Q: The target is NTF2-related export protein 2-like from Pancrustacea, possibly one domain of it.

Target sequence: MSVLELKDDKSLNTEATVTAQEFVKKFYEVLDKRRHTLSKLYLDTGTLVWNGNSVTGADAIQAFLETLPTSEHTVICVDAQAVSSAAVDAQTTVLIVVSGQVRLKNTTRSFQQHFMLTAQERKWKVVTDCFRFQELVS

Starting nanobody, numbered sequentially: QVQLVETGGGLVQAGGSLRLSCATSGFTLRYKSMGWYRQAPGKERELVASILPLGRTNYADSVKGRFTISRDNAKNTISLEMNSLKPDDTAVYYCNIVGRFDDDPDNWGQGTQVTVSS

Modelled complex:
């Protein structure tokens, strides 16, 4: 993937929001309840930046996230934008922005998370993932 | 269980028309991008038309202007109207989800045969 070309096509972006809402529901269900299967949602070459910590590879991403406490995410906002399309696969890349709150044992924190999804062989896969707590972090 | 039942195929003369239908169950159709695929003997299955959840469509160059995909979410149905058929359109036609999430079931129906005679 070279330079991203954002699409300003209202109907395509509205379509992307449907995909994004379904993906986001699935992603946090897996992360919160079935974290051991999380790598299946990423491209093998997928990347994560977690509060500035870079992790490359689906298996490494899962292993990293498994070191973190059990979580319960509550999604507040989901925004999406289509990036590029093929003639038949009109929506093959979607950018997603999520904001919400995550409960970690005794603490609830606000977060923002960005995903780039692409369709590979009829499956949506995460290409890039960027997570950050949105509060002051001491 | 995801189920996909294709109907409406048959034998037709070149230049003729057919309308295929796909009955879906086991998933919420209105959230899914759907496609019609075809597979001729000895060839790979190929996507020829797709329709996004809110109705936006796309077509392979080989069928553009001749085929029309549509969806009826209330009836859990995807349709393919095929006009100006050519012998090269002869194949088994299948419907399926275009963009699955990785832990979703991956099923194909039996398909429906379309044969276009010259």
């Amino acid at each position: 993937m070279s330079v991203l070309e954002l699409k300003d096509d209202k109907s395509l972006n509205t379509e992307a929001t449907v995909t994004a809402q379904e993906f986001v529901k699935k992603f946090y269900e897996v992360l919160d309840k079935r974290r051991h299967t999380l790598s299946k949602l990423y491209l093998d070459t997928g990347t994560l930046v977690w509060n500035g910590n870079s992790v490359t590879g689906a298996d490494a991403i899962q292993a990293f996230l498994e070191t973190l406490p059990t979580s319960e995410h509550t999604v507040i906002c989901v925004d999406a934008q289509a990036v590029s399309s093929a003639a038949v696969d009109a929506q093959t890349t979607v950018l997603i922005v999520v904001s919400g709150q995550v409960r970690l044992k005794n603490t609830t924190r606000s977060f923002q998370q960005h995903f780039m999804l692409t369709a590979q062989e009829r499956k949506w896969k995460v290409v890039t993932d960027c997570f950050r707590f949105q509060e002051l972090v001491s | 269980q995801v189920q996909l039942v294709e109907t409406g195929g048959g034998l037709v003369q070149a230049g003729g028309s057919l309308r295929l239908s796909c009955a879906t169950s086991g998933f919420t159709l209105r959230y899914k991008s759907m496609g019609w695929y075809r597979q001729a003997p000895g060839k790979e299955r190929e996507l020829v038309a797709s329709i996004l959840p809110l109705g936006r469509t796309n077509y392979a160059d080989s069928v553009k202007g001749r085929f029309t995909i549509s969806r009826d979410n209330a009836k859990n149905t995807i349709s393919l109207e095929m006009n100006s058929l050519k012998p090269d359109d002869t194949a088994v036609y299948y419907c399926n989800i275009v963009g699955r999430f990785d832990d979703d079931p991956d099923n194909w129906g039996q398909g429906t045969q379309v044969t276009v005679s010259s």

None of these binders has been made or tested, so all structures and binding effects are predictions.

What does L54F do in the binder's CDR2?

A: It causes a large predicted loss. Leu54 rests against the target's helical Thr14, Glu15 and Val18, and its backbone hydrogen-bonds to Glu15. With phenylalanine, the complex cannot be modelled reliably, so the cause is uncertain.

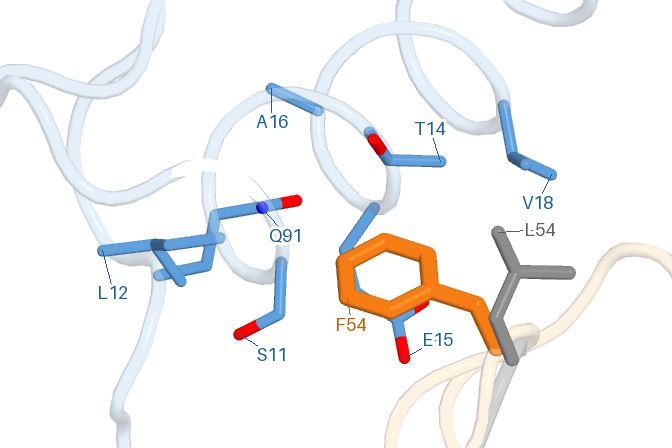
L54F overlaid on the earlier pose near Thr14, Glu15 and Val18, with the old side chain gray, the new one orange and target residues blue. Throughout, dashed lines are the polar contacts of just the one model drawn; the description keeps to bonds found in a majority of the models.

Q: And L54R, at the same position?

A: The calculation strongly disfavors it, and no dependable pose emerges. Arginine could in principle pair with the target's Glu15, but its charged tip may be a poor substitute for leucine against Thr14 and Val18.

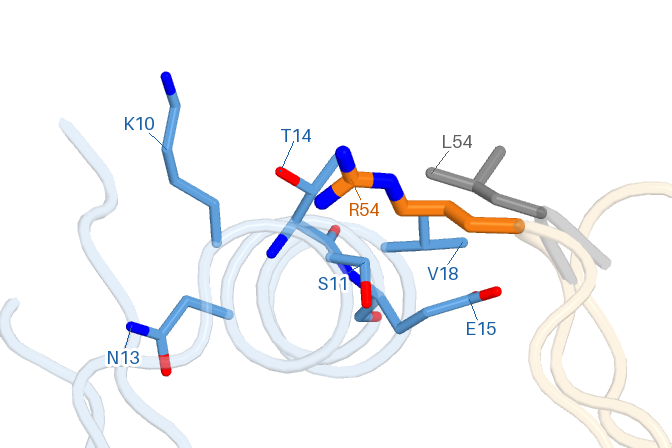
L54R overlaid on the earlier pose beside the target's Thr14, Glu15 and Val18.

Q: What about G99T in CDR3?

A: Predicted binding is improved. Gly99 offers only a backbone hydrogen bond to the target's Trp124, whereas threonine nestles against Ala119, Arg122, Lys123 and Trp124. Filling that space probably outweighs what is lost: that hydrogen bond, the contacts of binder Tyr37 and the Arg100 side chain with Arg122, and binder Arg56's salt bridge to Asp9. G99T joins the best design so far.

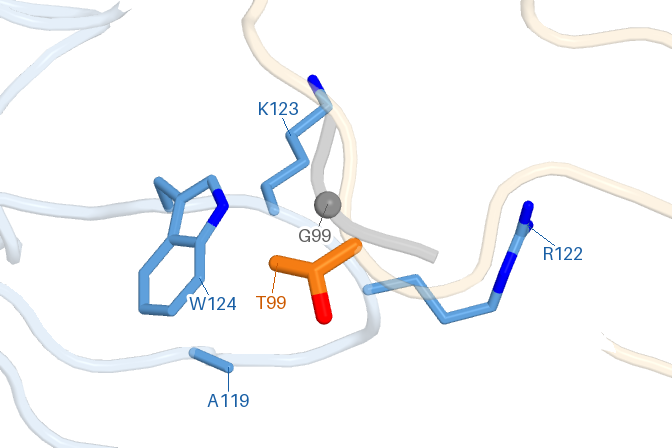
G99T with the target's Ala119, Arg122, Lys123 and Trp124.

Q: How does R100L fare next door?

A: It is predicted to be very damaging. Arg100 forms backbone-to-backbone hydrogen bonds with the target's Arg122 and Trp124 and lies against Lys123. Leucine removes a positive charge from positive surroundings and could in principle keep those bonds, yet the binder cannot be placed with confidence. The contacts don't explain why.

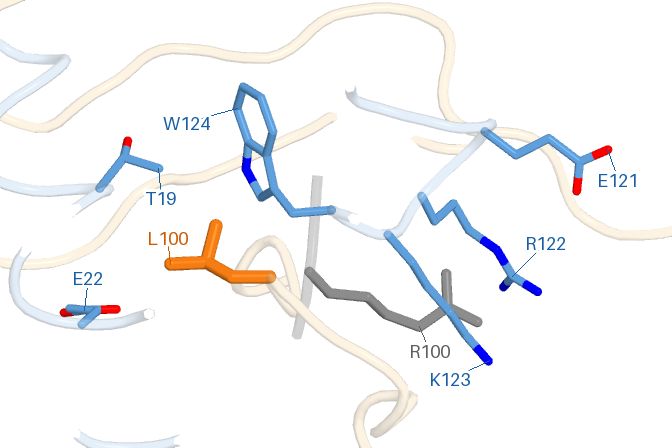
R100L with the target's Arg122, Lys123 and Trp124.

Q: What happens with Y31V in CDR1?

A: This is a predicted gain. Tyr31 only grazes the target's Val18 and Glu22, while valine sits snugly against both, suggesting that a compact hydrophobic group fits this helix better. Binder Leu47 also picks up a contact with Asp89, although binder Lys32 loses its salt bridge to Glu22. Y31V is carried forward.

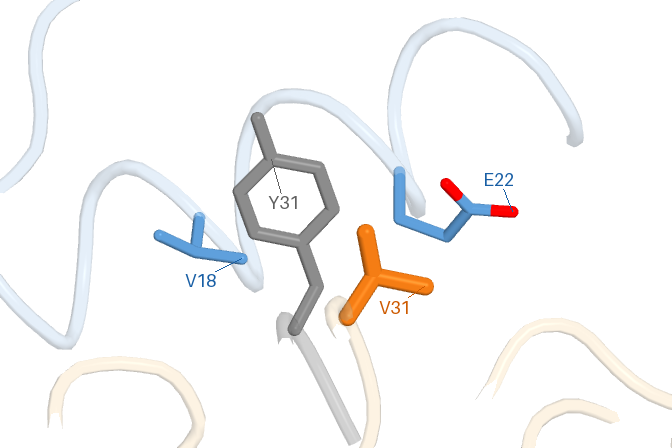
Y31V beside the target's Val18 and Glu22.

Q: And K32Y/P105N, in CDR1 and CDR3?

A: The pair is favored by the calculation. Lys32 is by now close to the target's like-charged Lys26, which the neutral tyrosine merely brushes. Neither proline nor asparagine at 105 makes steady target contact. Relief of repulsion is plausible, as is a change in loop flexibility, but neither mutation can be credited alone.

Both are kept, despite the loss of binder Val98's backbone hydrogen bond to Arg122 and the contacts of Arg100 with Lys123 and Asp102 with Lys40.

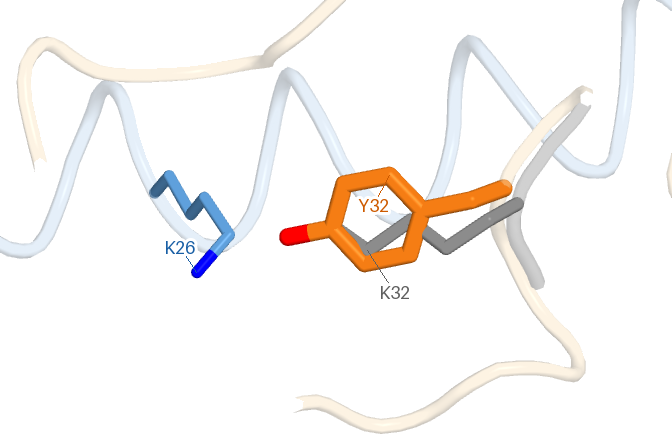
K32Y beside the target's Lys26.

Q: What does V98T do in CDR3?

A: Predicted binding is sharply reduced. Val98 lightly touches the target's Asp89 and Arg122. Threonine keeps only the latter contact, and binder Asn58 loses touch with Ala90. These changes seem too small to explain the outcome; perhaps valine's nonpolar side chain helps support the loop.

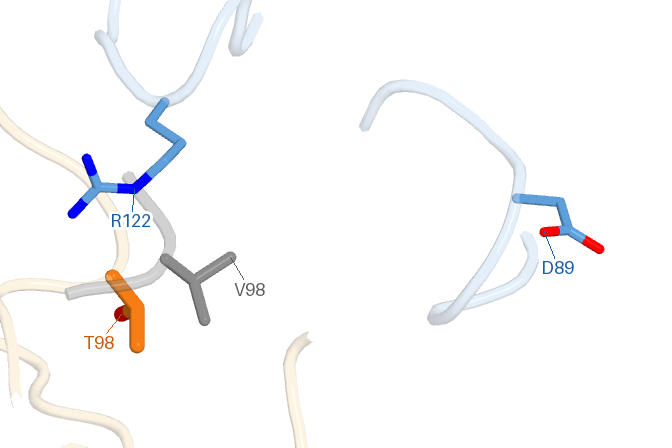
V98T with the target's Asp89 and Arg122.

Q: How about N96Y, at the base of CDR3?

A: A large loss is predicted. Asn96 has only a glancing contact with the target's Arg122, and the tyrosine variant has no trustworthy pose. The ring might crowd the loop's base, though the contacts cannot establish that.

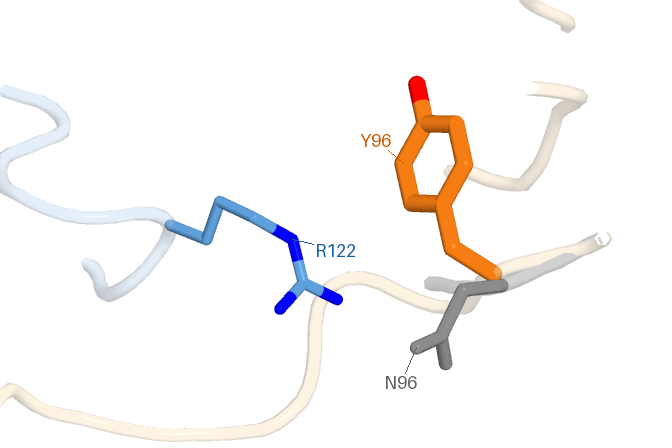
N96Y overlaid on the earlier pose near the target's Arg122.

Q: What if T99G restores the original glycine?

A: The reversal is strongly disfavored by the calculation. It removes the side chain lying against the target's Ala119, Arg122, Lys123 and Trp124, and the pose becomes uncertain. Glycine does allow a pose in the starting design, but both comparisons favor threonine, probably for the space it fills.

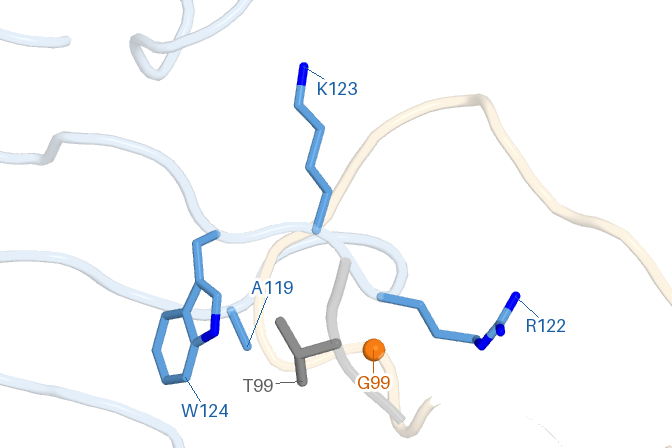
T99G overlaid on the earlier pose among the target's Ala119, Arg122, Lys123 and Trp124.

Q: And I97D, also in CDR3?

A: Predicted binding is reduced. Aspartate keeps Ile97's backbone hydrogen bond to the target's Arg122 and adds a salt bridge to it. The new pairing may not repay the cost of drawing a charge out of water or losing isoleucine's hydrophobic bulk.

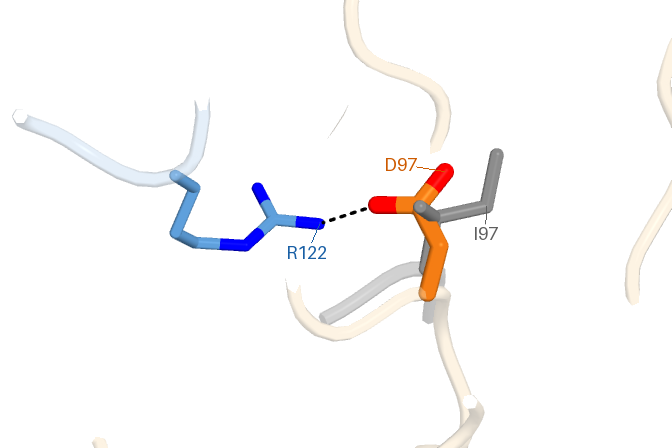
I97D beside the target's Arg122.

Q: What comes of V98P/F101Y?

A: The combination is predicted to be highly damaging. Val98 only skims the target's Asp89 and Arg122, but Phe101 sits among Thr19, Glu22, Phe23, Lys26 and Trp124. The variant cannot be positioned reliably. Proline could distort CDR3, or tyrosine's hydroxyl could fit poorly in that partly aromatic site, and the two effects cannot be separated.

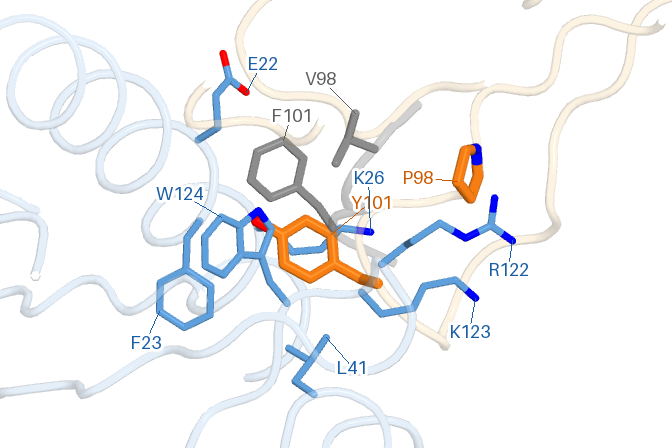
V98P/F101Y with the target's Glu22, Phe23, Lys26, Arg122 and Trp124.

Q: And L54N/D103Y, in CDR2 and CDR3?

A: Together they give a large predicted loss. Asparagine replaces the hydrophobic leucine against the target's Thr14, Glu15 and Val18, while tyrosine removes the charge behind Asp103's salt bridge to Lys123. With no reliable pose, either or both could be responsible.

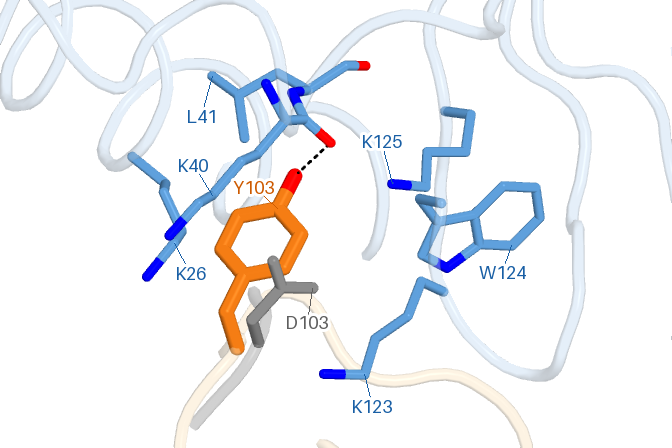
D103Y near the target's Lys26, Lys40 and Lys123.

Q: What does R100L do in the best design so far, now that positions 31, 32 and 105 have changed?

A: The calculation again strongly disfavors it, and the pose is unresolved. Here Arg100 pairs its backbone with the target's Arg122 and Trp124 and makes a further hydrogen bond to the Arg122 backbone. Leucine's side chain cannot hydrogen-bond, which may contribute, although its earlier predicted loss occurs without that extra bond at stake.

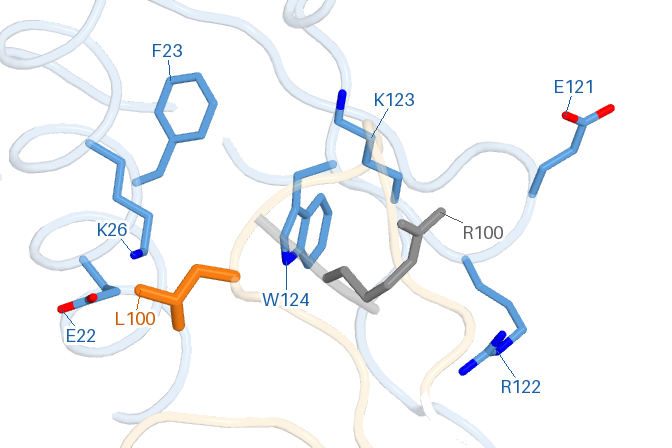
R100L overlaid on the earlier pose near the target's Arg122, Lys123 and Trp124.

Q: What about P53K/R100E?

A: Predicted binding is greatly reduced. Pro53 in CDR2 leans on the target's Val18, and lysine gives up its rigid, nonpolar ring. Glutamate at 100 would seem to complement the target's Arg122, but cannot donate hydrogen bonds from its side chain as arginine does. No convincing pose results, and neither mutation can be blamed individually.

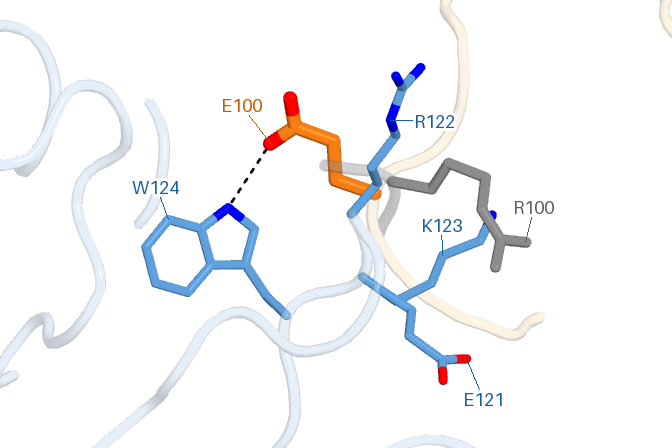
R100E with the target's Glu121, Arg122, Lys123 and Trp124.

Q: How does L54F fare in the best design so far?

A: This time it is predicted to be tolerated, with essentially no change. Like leucine, phenylalanine lies against the target's Thr14, Glu15 and Val18 and keeps the backbone hydrogen bond to Glu15. The site can therefore hold a ring, and the earlier result apparently depends on the rest of the binder. With no gain, Leu54 stays.

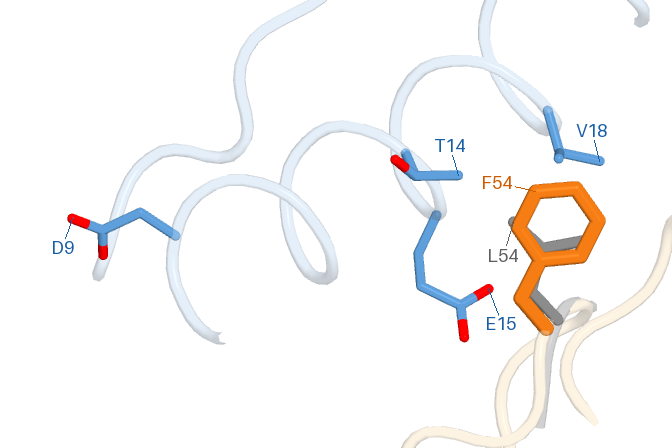
L54F against the target's Thr14, Glu15 and Val18.

Q: And D102N in CDR3?

A: Predicted binding is about unchanged. Asp102 forms a salt bridge with the target's Lys26, while asparagine touches Leu41 instead. The bridge may be dispensable, or the new contact may compensate. Asp102 is retained.

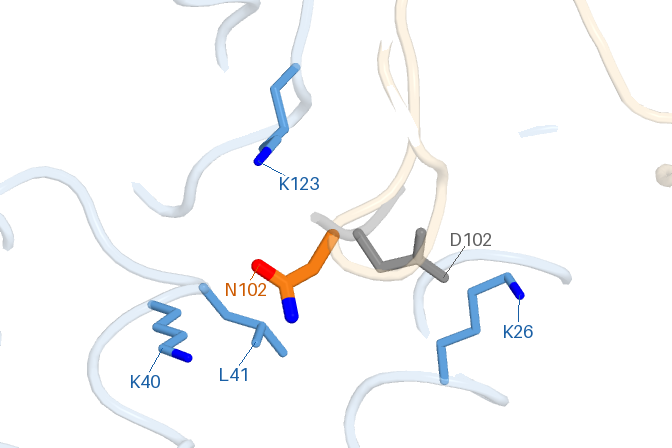
D102N near the target's Lys26 and Leu41.

Q: Which design is best overall?

A: The one carrying Y31V/K32Y/G99T/P105N, which has a confidently modelled interface and a large predicted gain over the start.

Its sequence: QVQLVETGGGLVQAGGSLRLSCATSGFTLRVYSMGWYRQAPGKERELVASILPLGRTNYADSVKGRFTISRDNAKNTISLEMNSLKPDDTAVYYCNIVTRFDDDNDNWGQGTQVTVSS

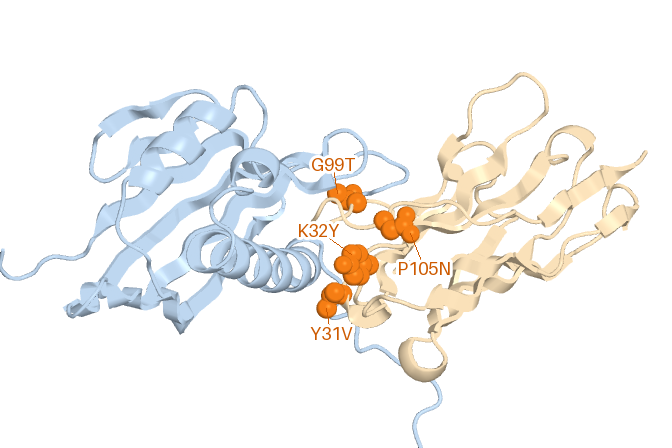
The final complex, with the target pale blue, the binder pale orange and side chains that differ from the start as orange spheres.

Q: What does this target want from a binder?

A: The predictions favor a CDR3 fitted closely to the target's Arg122 through Trp124. Binder Ile97 and Arg100 supply backbone hydrogen bonds, the small Thr99 fills space, and the aromatic Phe101 lies against Phe23 and Trp124. Acidic Asp103 and Asp106 pair with Lys123 and Arg122, while the charge at 102 appears optional.

Along the target's Thr14 to Glu22 helix, the predictions favor hydrophobic binder residues: compact Val31, Pro53, and leucine at 54, where phenylalanine is tolerated only in the later design. A neutral residue at 32 may help near Lys26. Binder Leu47, Ser50 and Asn58 meet the target's Val88 loop, and Tyr37 and Trp108 meet Arg122, though no variant probes these positions.

The calculations argue against arginine at binder position 54, tyrosine at 96, aspartate at 97, threonine at 98, glycine at 99 and leucine at 100. Here, a close fit and a preserved CDR3 base appear to matter more than an added salt bridge.